The surface to be covered on this target, a lytic polysaccharide monooxygenase from Polyporaceae, is made of short strand segments and loops rich in proline and aromatic residues. The binder is a 67-residue minibinder with three strands and a helix. All structures and outcomes here come from computed predictions of the interface, and none has been checked by experiment.

Target sequence: MVLVASLTFAAFAFGLCSHGASVTEKAHLVTRASEFTPEPVNGTTLVPGSTFPFSYQPSDSCHGCFSPISVYLSTSPPTAVDITSSGELANGTFVAFLGDFDIPNCGFPLPGGNPPPPPSELLTPTLAIADGTTLYFSVVETFLQCPPIGQTEFGLYTITVTYA

Starting binder: LRVKSYNVQGNNIRFVLEADDGEEVRIAVDLEGYETIDEEDLAELMAIALAEGREVLRERRARRALQ

Modelled complex:
């Protein structure tokens, strides 16, 4: 709805909605929109025992309703040969596994509900490596039902971070 | 600009927008005040993201023209 480009107060309130909304529209009182960068950014310092911000942007390669991802830290940059047929990095190619998540990438809400969004932060594990070491933060994304034959494909996203 | 993809993370919905020439703009829209998001909410959030994305792209292109 184009009217959303106007300032709309952010509140769940009763009003103009035919199903019990308040005098303020359903949307919100003040909406902040700003440019963002996926997180962590290159050069982010990861502090053992602390969390760091996490935001992954799904690719537009295939048109599933969510993309399974797996997240890692490694001491060498992963490559496509390191990805197993299950969409994970092979054992011995990473020093930490940070989790598996589903990234919703089609309309909200879905029939039957959306998967829970991934966490906005991840925990930095304690590793037996020197302070200041460069690590590679990697995400393997699985693309389901890819044309032309419904095949599974993988994407690999890698940035550098610093272990402090 | 069109919405290429989006996802919810934390208290934001994050859009990747794409211009006709393939240039991308990434816009996060705050979900404060939303408990759930239905189709009308998503359309509203997309419109907010597109409006902000057009401004961001306009400013980027204006800065490049000063080179």
């Amino acid at each position: 709805m184009v009217l959303v480009a106007s300032l709309t107060f952010a509140a769940f309130a009763f009003g103009l909605c035919s199903h019990g909304a308040s005098v303020t529209e359903k949307a919100h009182l003040v909406t902040r929109a700003s440019e963002f960068t996926p997180e962590p950014v290159n050069g982010t310092t990861l502090v053992p025992g602390s969390t760091f911000p996490f935001s992954y942007q799904p690719s537009d390669s295939c048109h599933g309703c969510f993309s399974p991802i797996s997240v890692y830290l490694s001491t060498s940059p992963p490559t496509a040969v390191d990805i197993t047929s299950s969409g994970e990095l092979a054992n011995g190619t990473f020093v930490a596994f940070l989790g598996d998540f589903d990234i919703p990438n089609c309309g909200f809400p879905l029939p039957g509900g959306n998967p829970p969004p991934p966490p906005s932060e991840l925990l930095t594990p304690t590793l037996a490596i020197a302070d200041g070491t460069t690590l590679y933060f990697s995400v393997v994304e699985t693309f389901l039902q890819c044309p032309p034959i419904g095949q599974t494909e993988f994407g690999l996203y890698t940035i550098t971070v610093t272990y402090a | 600009l069109r919405v290429k993809s989006y996802n919810v993370q934390g208290n934001n919905i994050r859009f990747v927008l794409e211009a006709d020439d393939g240039e991308e703009v990434r816009i996060a829209v705050d979900l404060e005040g939303y408990e759930t998001i239905d189709e009308e909410d998503l359309a509203e959030l997309m419109a907010i993201a597109l409006a902000e994305g057009r401004e961001v792209l306009r400013e980027r292109r204006a800065r490049r023209a000063l080179q």

Each round alters the working design, meaning the best one so far. The starting binder has no reliably predicted position on the target.

## Round 1: V8→E

V8→E, in the binder's first strand, is predicted to be harmless but brings no gain. The binder cannot be placed reliably with either hydrophobic valine or charged glutamate, so there are no contacts to compare. V8 stays.

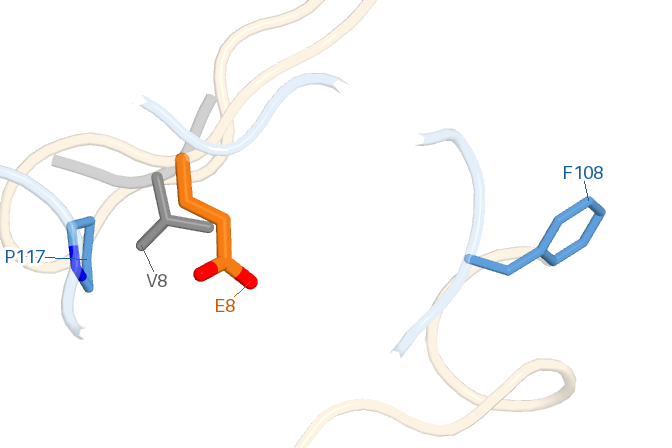
V8→E with target F108 and P117, showing the old side chain in gray, the new one in orange and target residues in blue. Throughout, dashed lines are the polar contacts of just the one model drawn; the description keeps to bonds found in a majority of the models.

## Round 2: A28→H and L42→F

Together, A28→H in the third strand and L42→F in the helix underperform in silico. Both add a ring, but the binder's placement remains uncertain and neither can be blamed alone. Both are dropped.

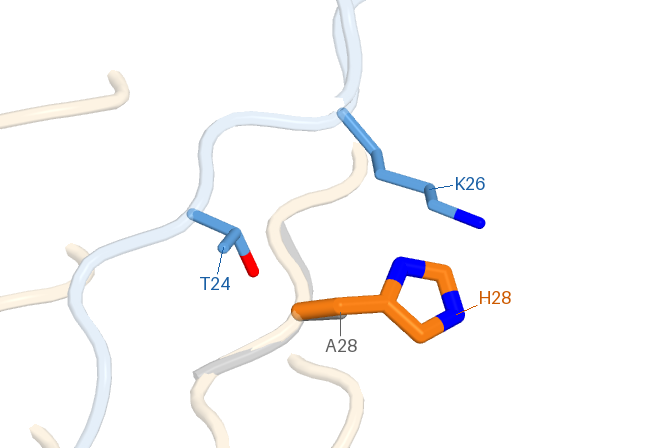
A28→H with target T24 and K26, the old binder laid onto the new pose.

## Round 3: T36→V and R54→E

Pairing T36→V in a loop with R54→E in the helix is expected to enhance affinity. The binder now takes a defined position, although neither new residue keeps a consistent contact with the target. One substitution removes a hydroxyl and the other reverses a charge, so an indirect effect on the fold or its electrostatics is possible, but their shares cannot be separated. Both enter the working design.

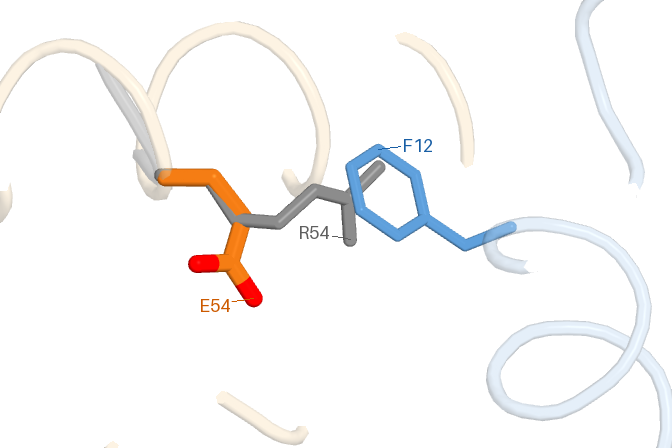
R54→E with target F12, the old binder laid onto the new pose.

## Round 4: Q9→M

Q9→M, in the first strand, is predicted to be harmful. Glutamine hydrogen-bonds to the backbone of target Y56, whereas the methionine variant has no clear placement. Methionine has similar reach but no amide, which suggests that the polar tip matters. Q9 is kept.

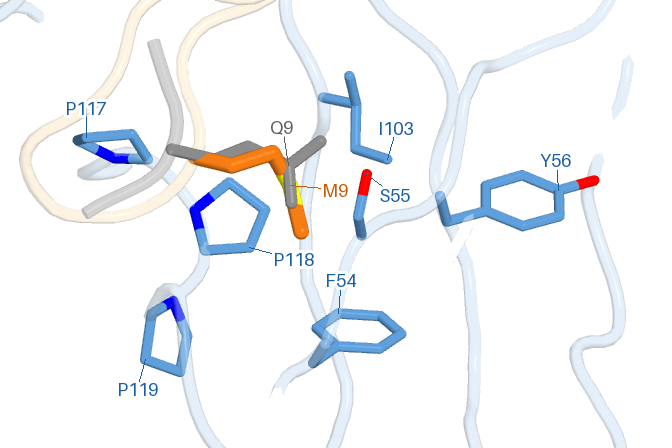
Q9→M among target F54, S55, Y56, I103 and P117 to P119.

## Round 5: E52→A

The helix substitution E52→A is expected to reduce affinity. Glutamate rests against target A33, and with alanine the binder's position becomes uncertain. Even a charged side chain can pack through its carbon stem, and alanine is probably too short to do the same. E52 remains.

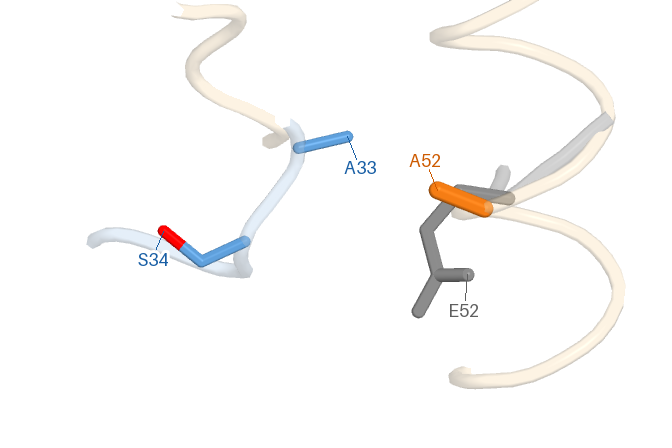
E52→A beside target A33 and S34.

## Round 6: A51→F

A51→F, one position earlier in the helix, underperforms in silico and is discarded. Alanine has no lasting contact with the target, yet the phenylalanine variant loses its defined placement. No direct contact explains this, though the large ring may be hard to accommodate.

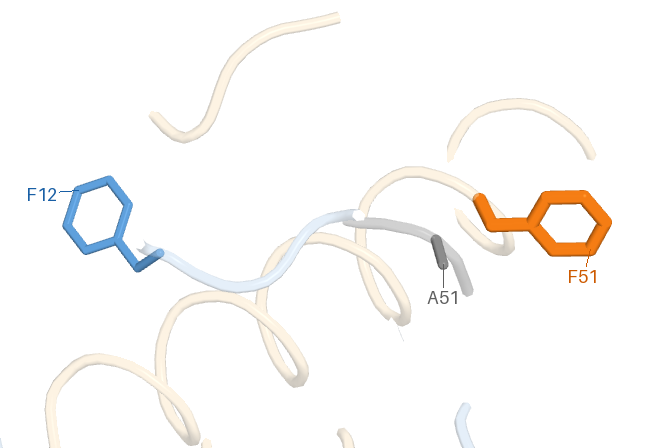
A51→F with target F12.

## Round 7: A51→P

At the same position, A51→P is predicted to be harmful. Like alanine, proline does not engage the target, but contacts appear elsewhere: binder S5 hydrogen-bonds to target Q57, binder Y6 to the backbone of target C106, and binder V8 meets target P117.

Added contacts evidently do not guarantee a better design. Proline tends to disrupt helices, so both results at this site suggest a preference for a small, helix-friendly residue. A51 stays.

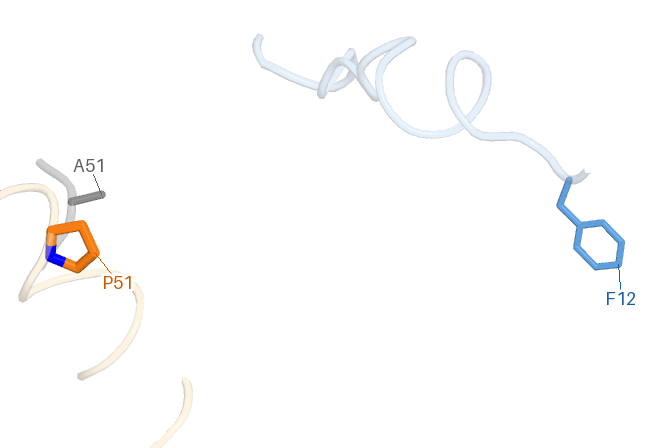
A51→P with target F12.

## Round 8: V8→R

Reduced affinity is expected from V8→R in the first strand. Valine has no persistent target contact in the working design, but with arginine the binder no longer docks convincingly. Valine's preference for strands may matter, and the neutral glutamate result came when there was no defined placement to lose. V8 is retained.

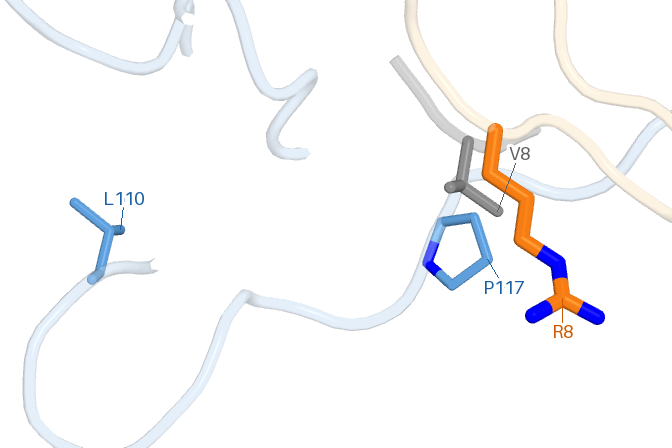
V8→R with target L110 and P117.

## Round 9: N7→S

N7→S, also in the first strand, underperforms in silico. Asparagine lies against target P58 and P104, while serine leaves the binder's position unresolved. The shorter side chain plausibly fails to reach these prolines, and the substitution is set aside.

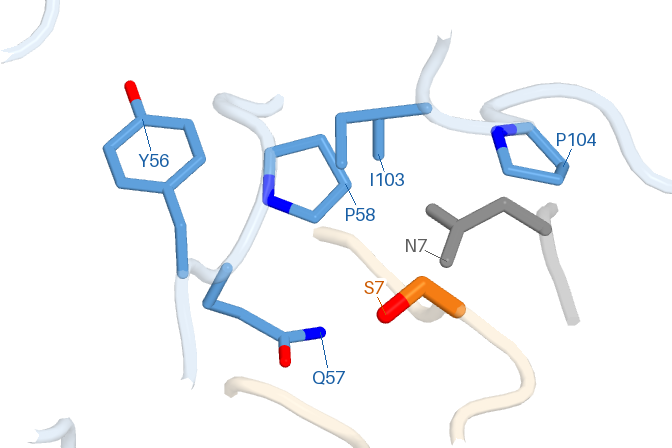
N7→S among target Y56, Q57, P58, I103 and P104.

## Round 10: R14→K and V29→Y

Combining R14→K in the second strand with V29→Y in the third is predicted to be very harmful. Binder R14 leans on target F36 and hydrogen-bonds to target S55, while binder V29 only grazes target T31, R32 and A33. The variant has no dependable placement. Lysine lacks arginine's flat head and tyrosine may crowd the target, but either or both could be responsible. Neither is kept.

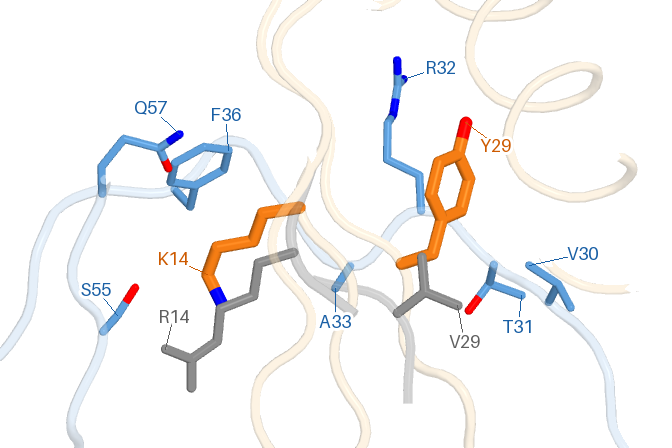
R14→K and V29→Y with target V30 to A33, F36, S55 and Q57.

## Round 11: R14→I

R14→I is expected to leave affinity about the same. Isoleucine gives up the hydrogen bond to target S55, but still touches target F36 and adds target Q57. Elsewhere, binder Y6 gains packing with target F108 and binder Q9 bonds to target S55, while binder N7 loses target P58 and binder I27 loses target E35.

The gains and losses appear to balance, so a positive charge seems dispensable here. With nothing gained overall, the working design keeps R14.

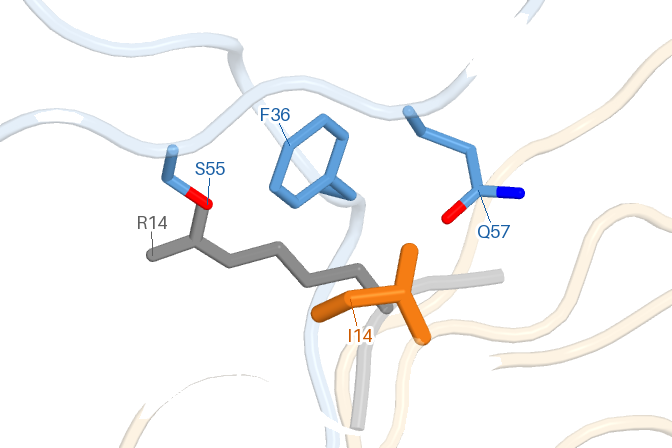
R14→I with target F36, S55 and Q57.

## Round 12: I27→K

I27→K, in the third strand, underperforms badly in silico. Isoleucine sits against target S34 and E35, and with lysine no clear arrangement emerges. A positive charge near target E35 might look attractive, but the result suggests that hydrophobic, strand-favoring isoleucine is worth more. I27 stays.

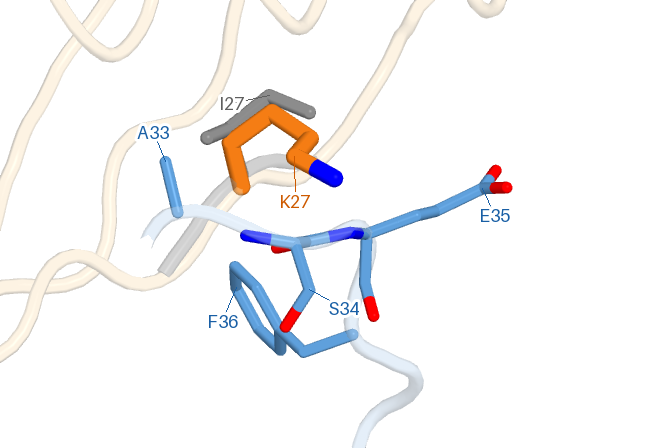
I27→K with target A33 to F36, the variant laid onto the earlier design's pose.

## Round 13: A28→V

A28→V, next along that strand, is expected to reduce affinity sharply. Alanine makes a backbone-to-backbone hydrogen bond with target S34, as paired strands do, and touches target F36. The valine variant cannot be positioned with confidence. Branching right beside the backbone may obstruct this close approach, and the substitution is rejected.

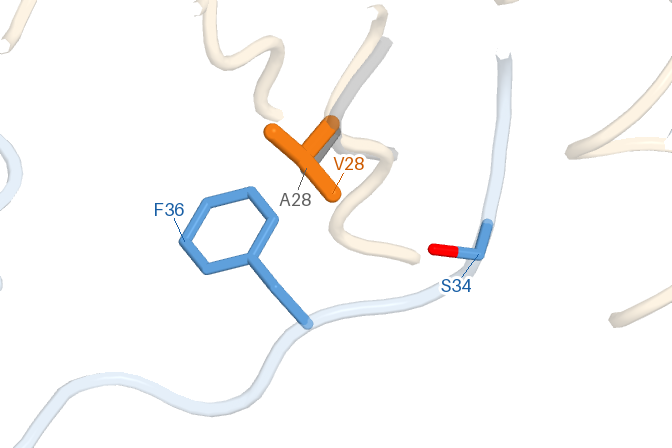
A28→V with target S34 and F36.

## Round 14: D30→E

The third-strand substitution D30→E is predicted to be harmful. Aspartate holds target R32 through a backbone hydrogen bond, packing and a salt bridge, whereas glutamate leaves the docking uncertain. Since the charge is unchanged, the extra methylene probably upsets the geometry. D30 is kept.

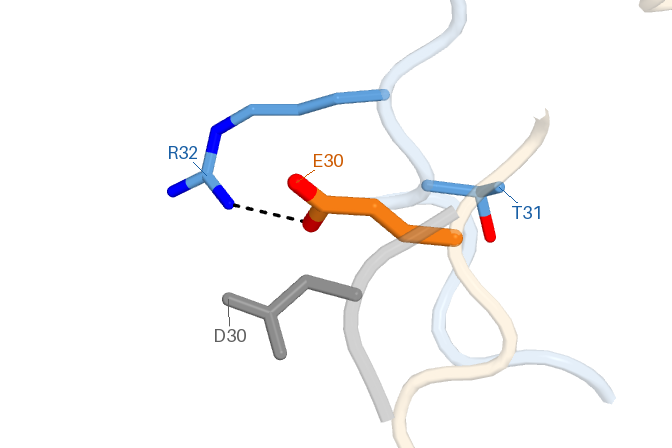
D30→E with target T31 and R32.

## Round 15: N7→F

N7→F, in the first strand, outperforms the working design in silico by a wide margin. Where asparagine met target P58 and P104, phenylalanine nestles among target F36, Y56, Q57, P58, I103 and N105. Neighboring binder V8 gains a backbone-to-backbone hydrogen bond with target P104 and packs against target P104 and P117, although binder Y6 loses touch with target G107.

The ring appears to fill a largely hydrophobic hollow and help seat the strand, a reading that also fits the poor showing of the smaller serine. F7 is carried forward.

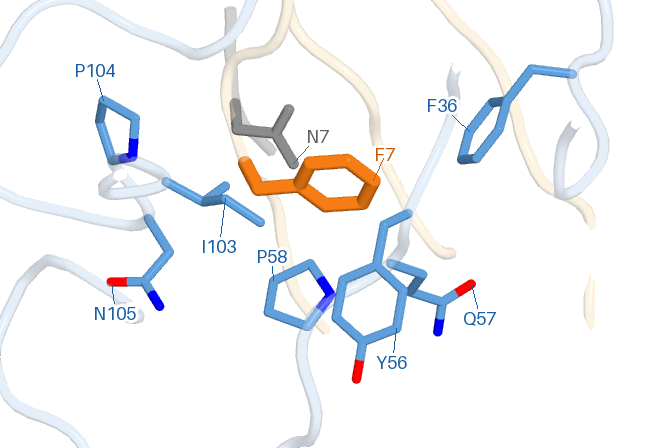
N7→F among target F36, Y56 to P58 and I103 to N105.

## Round 16: A28→K

A28→K, in the third strand, is predicted to be helpful. Lysine preserves both the backbone hydrogen bond with target S34 and the packing against target F36, so the contacts do not explain the gain. Set beside valine, it suggests that a long, flexible side chain fits where a branched one does not. Histidine, tried only alongside another substitution, says little. K28 joins the working design.

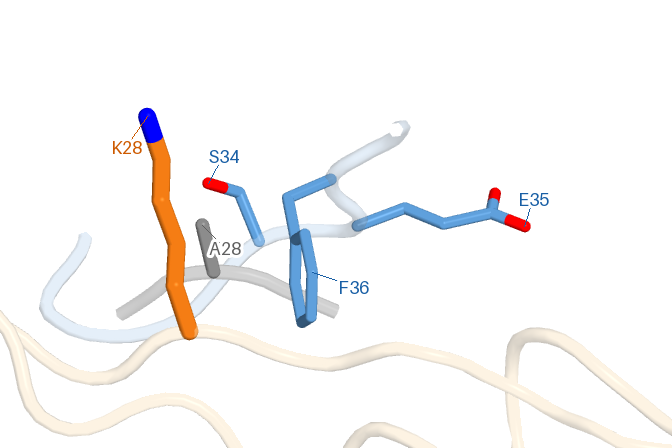
A28→K with target S34, E35 and F36.

## Round 17: R58→E

R58→E, in the helix, makes no appreciable difference in silico. Neither residue is in regular contact with the target, which may be why reversing the charge is tolerated. R58 stays.

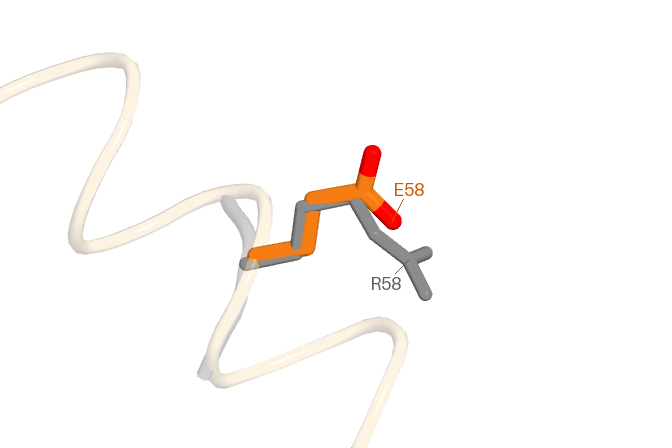
R58→E, with no target residue near enough to draw.

## What the target favors

The best design overall comes from round 16 and carries N7→F, A28→K, T36→V and R54→E. It far outperforms the starting binder in silico, and its interface is predicted with confidence.

Final binder: LRVKSYFVQGNNIRFVLEADDGEEVRIKVDLEGYEVIDEEDLAELMAIALAEGEEVLRERRARRALQ

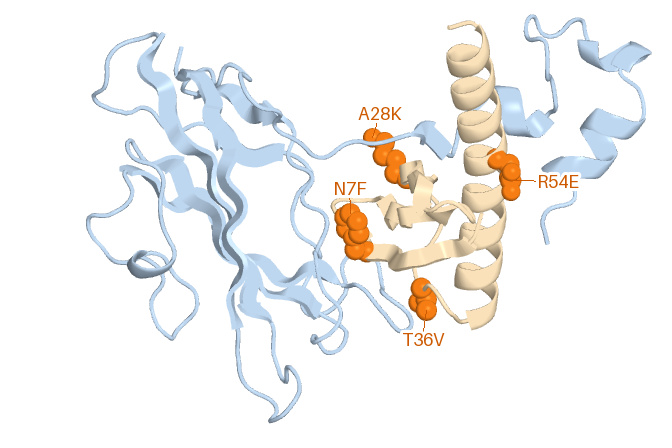
The whole final complex, with the target in pale blue, the binder in pale orange and side chains that differ from the start as orange spheres.

The predictions favor a binder that grips with two strands. In the first, they favor a large aromatic side chain at position 7, valine at 8 against target P104 and P117, and glutamine at 9 to bond with the backbone of target F54, Y56 and P119. In the third, binder R26, K28 and D30 pair with the backbone of target F36, S34 and R32, respectively. That strand does best with hydrophobic isoleucine at 27, an unbranched side chain at 28 and short, acidic aspartate at 30.

Between them, binder position 14 can cover target F36 with either arginine or isoleucine. The helix adds support: binder E39 and L42 meet target F108, binder E52 meets target A33, and binder R60 forms a salt bridge with target E35. Binder V36 and E54 are favored as a pair despite lacking steady contacts.

The predictions argue against shrinking binder positions 7 or 52, removing the amide at 9, putting a positive charge at 8 or 27, branching beside the backbone at 28, lengthening 30, and placing a bulky ring or proline at 51.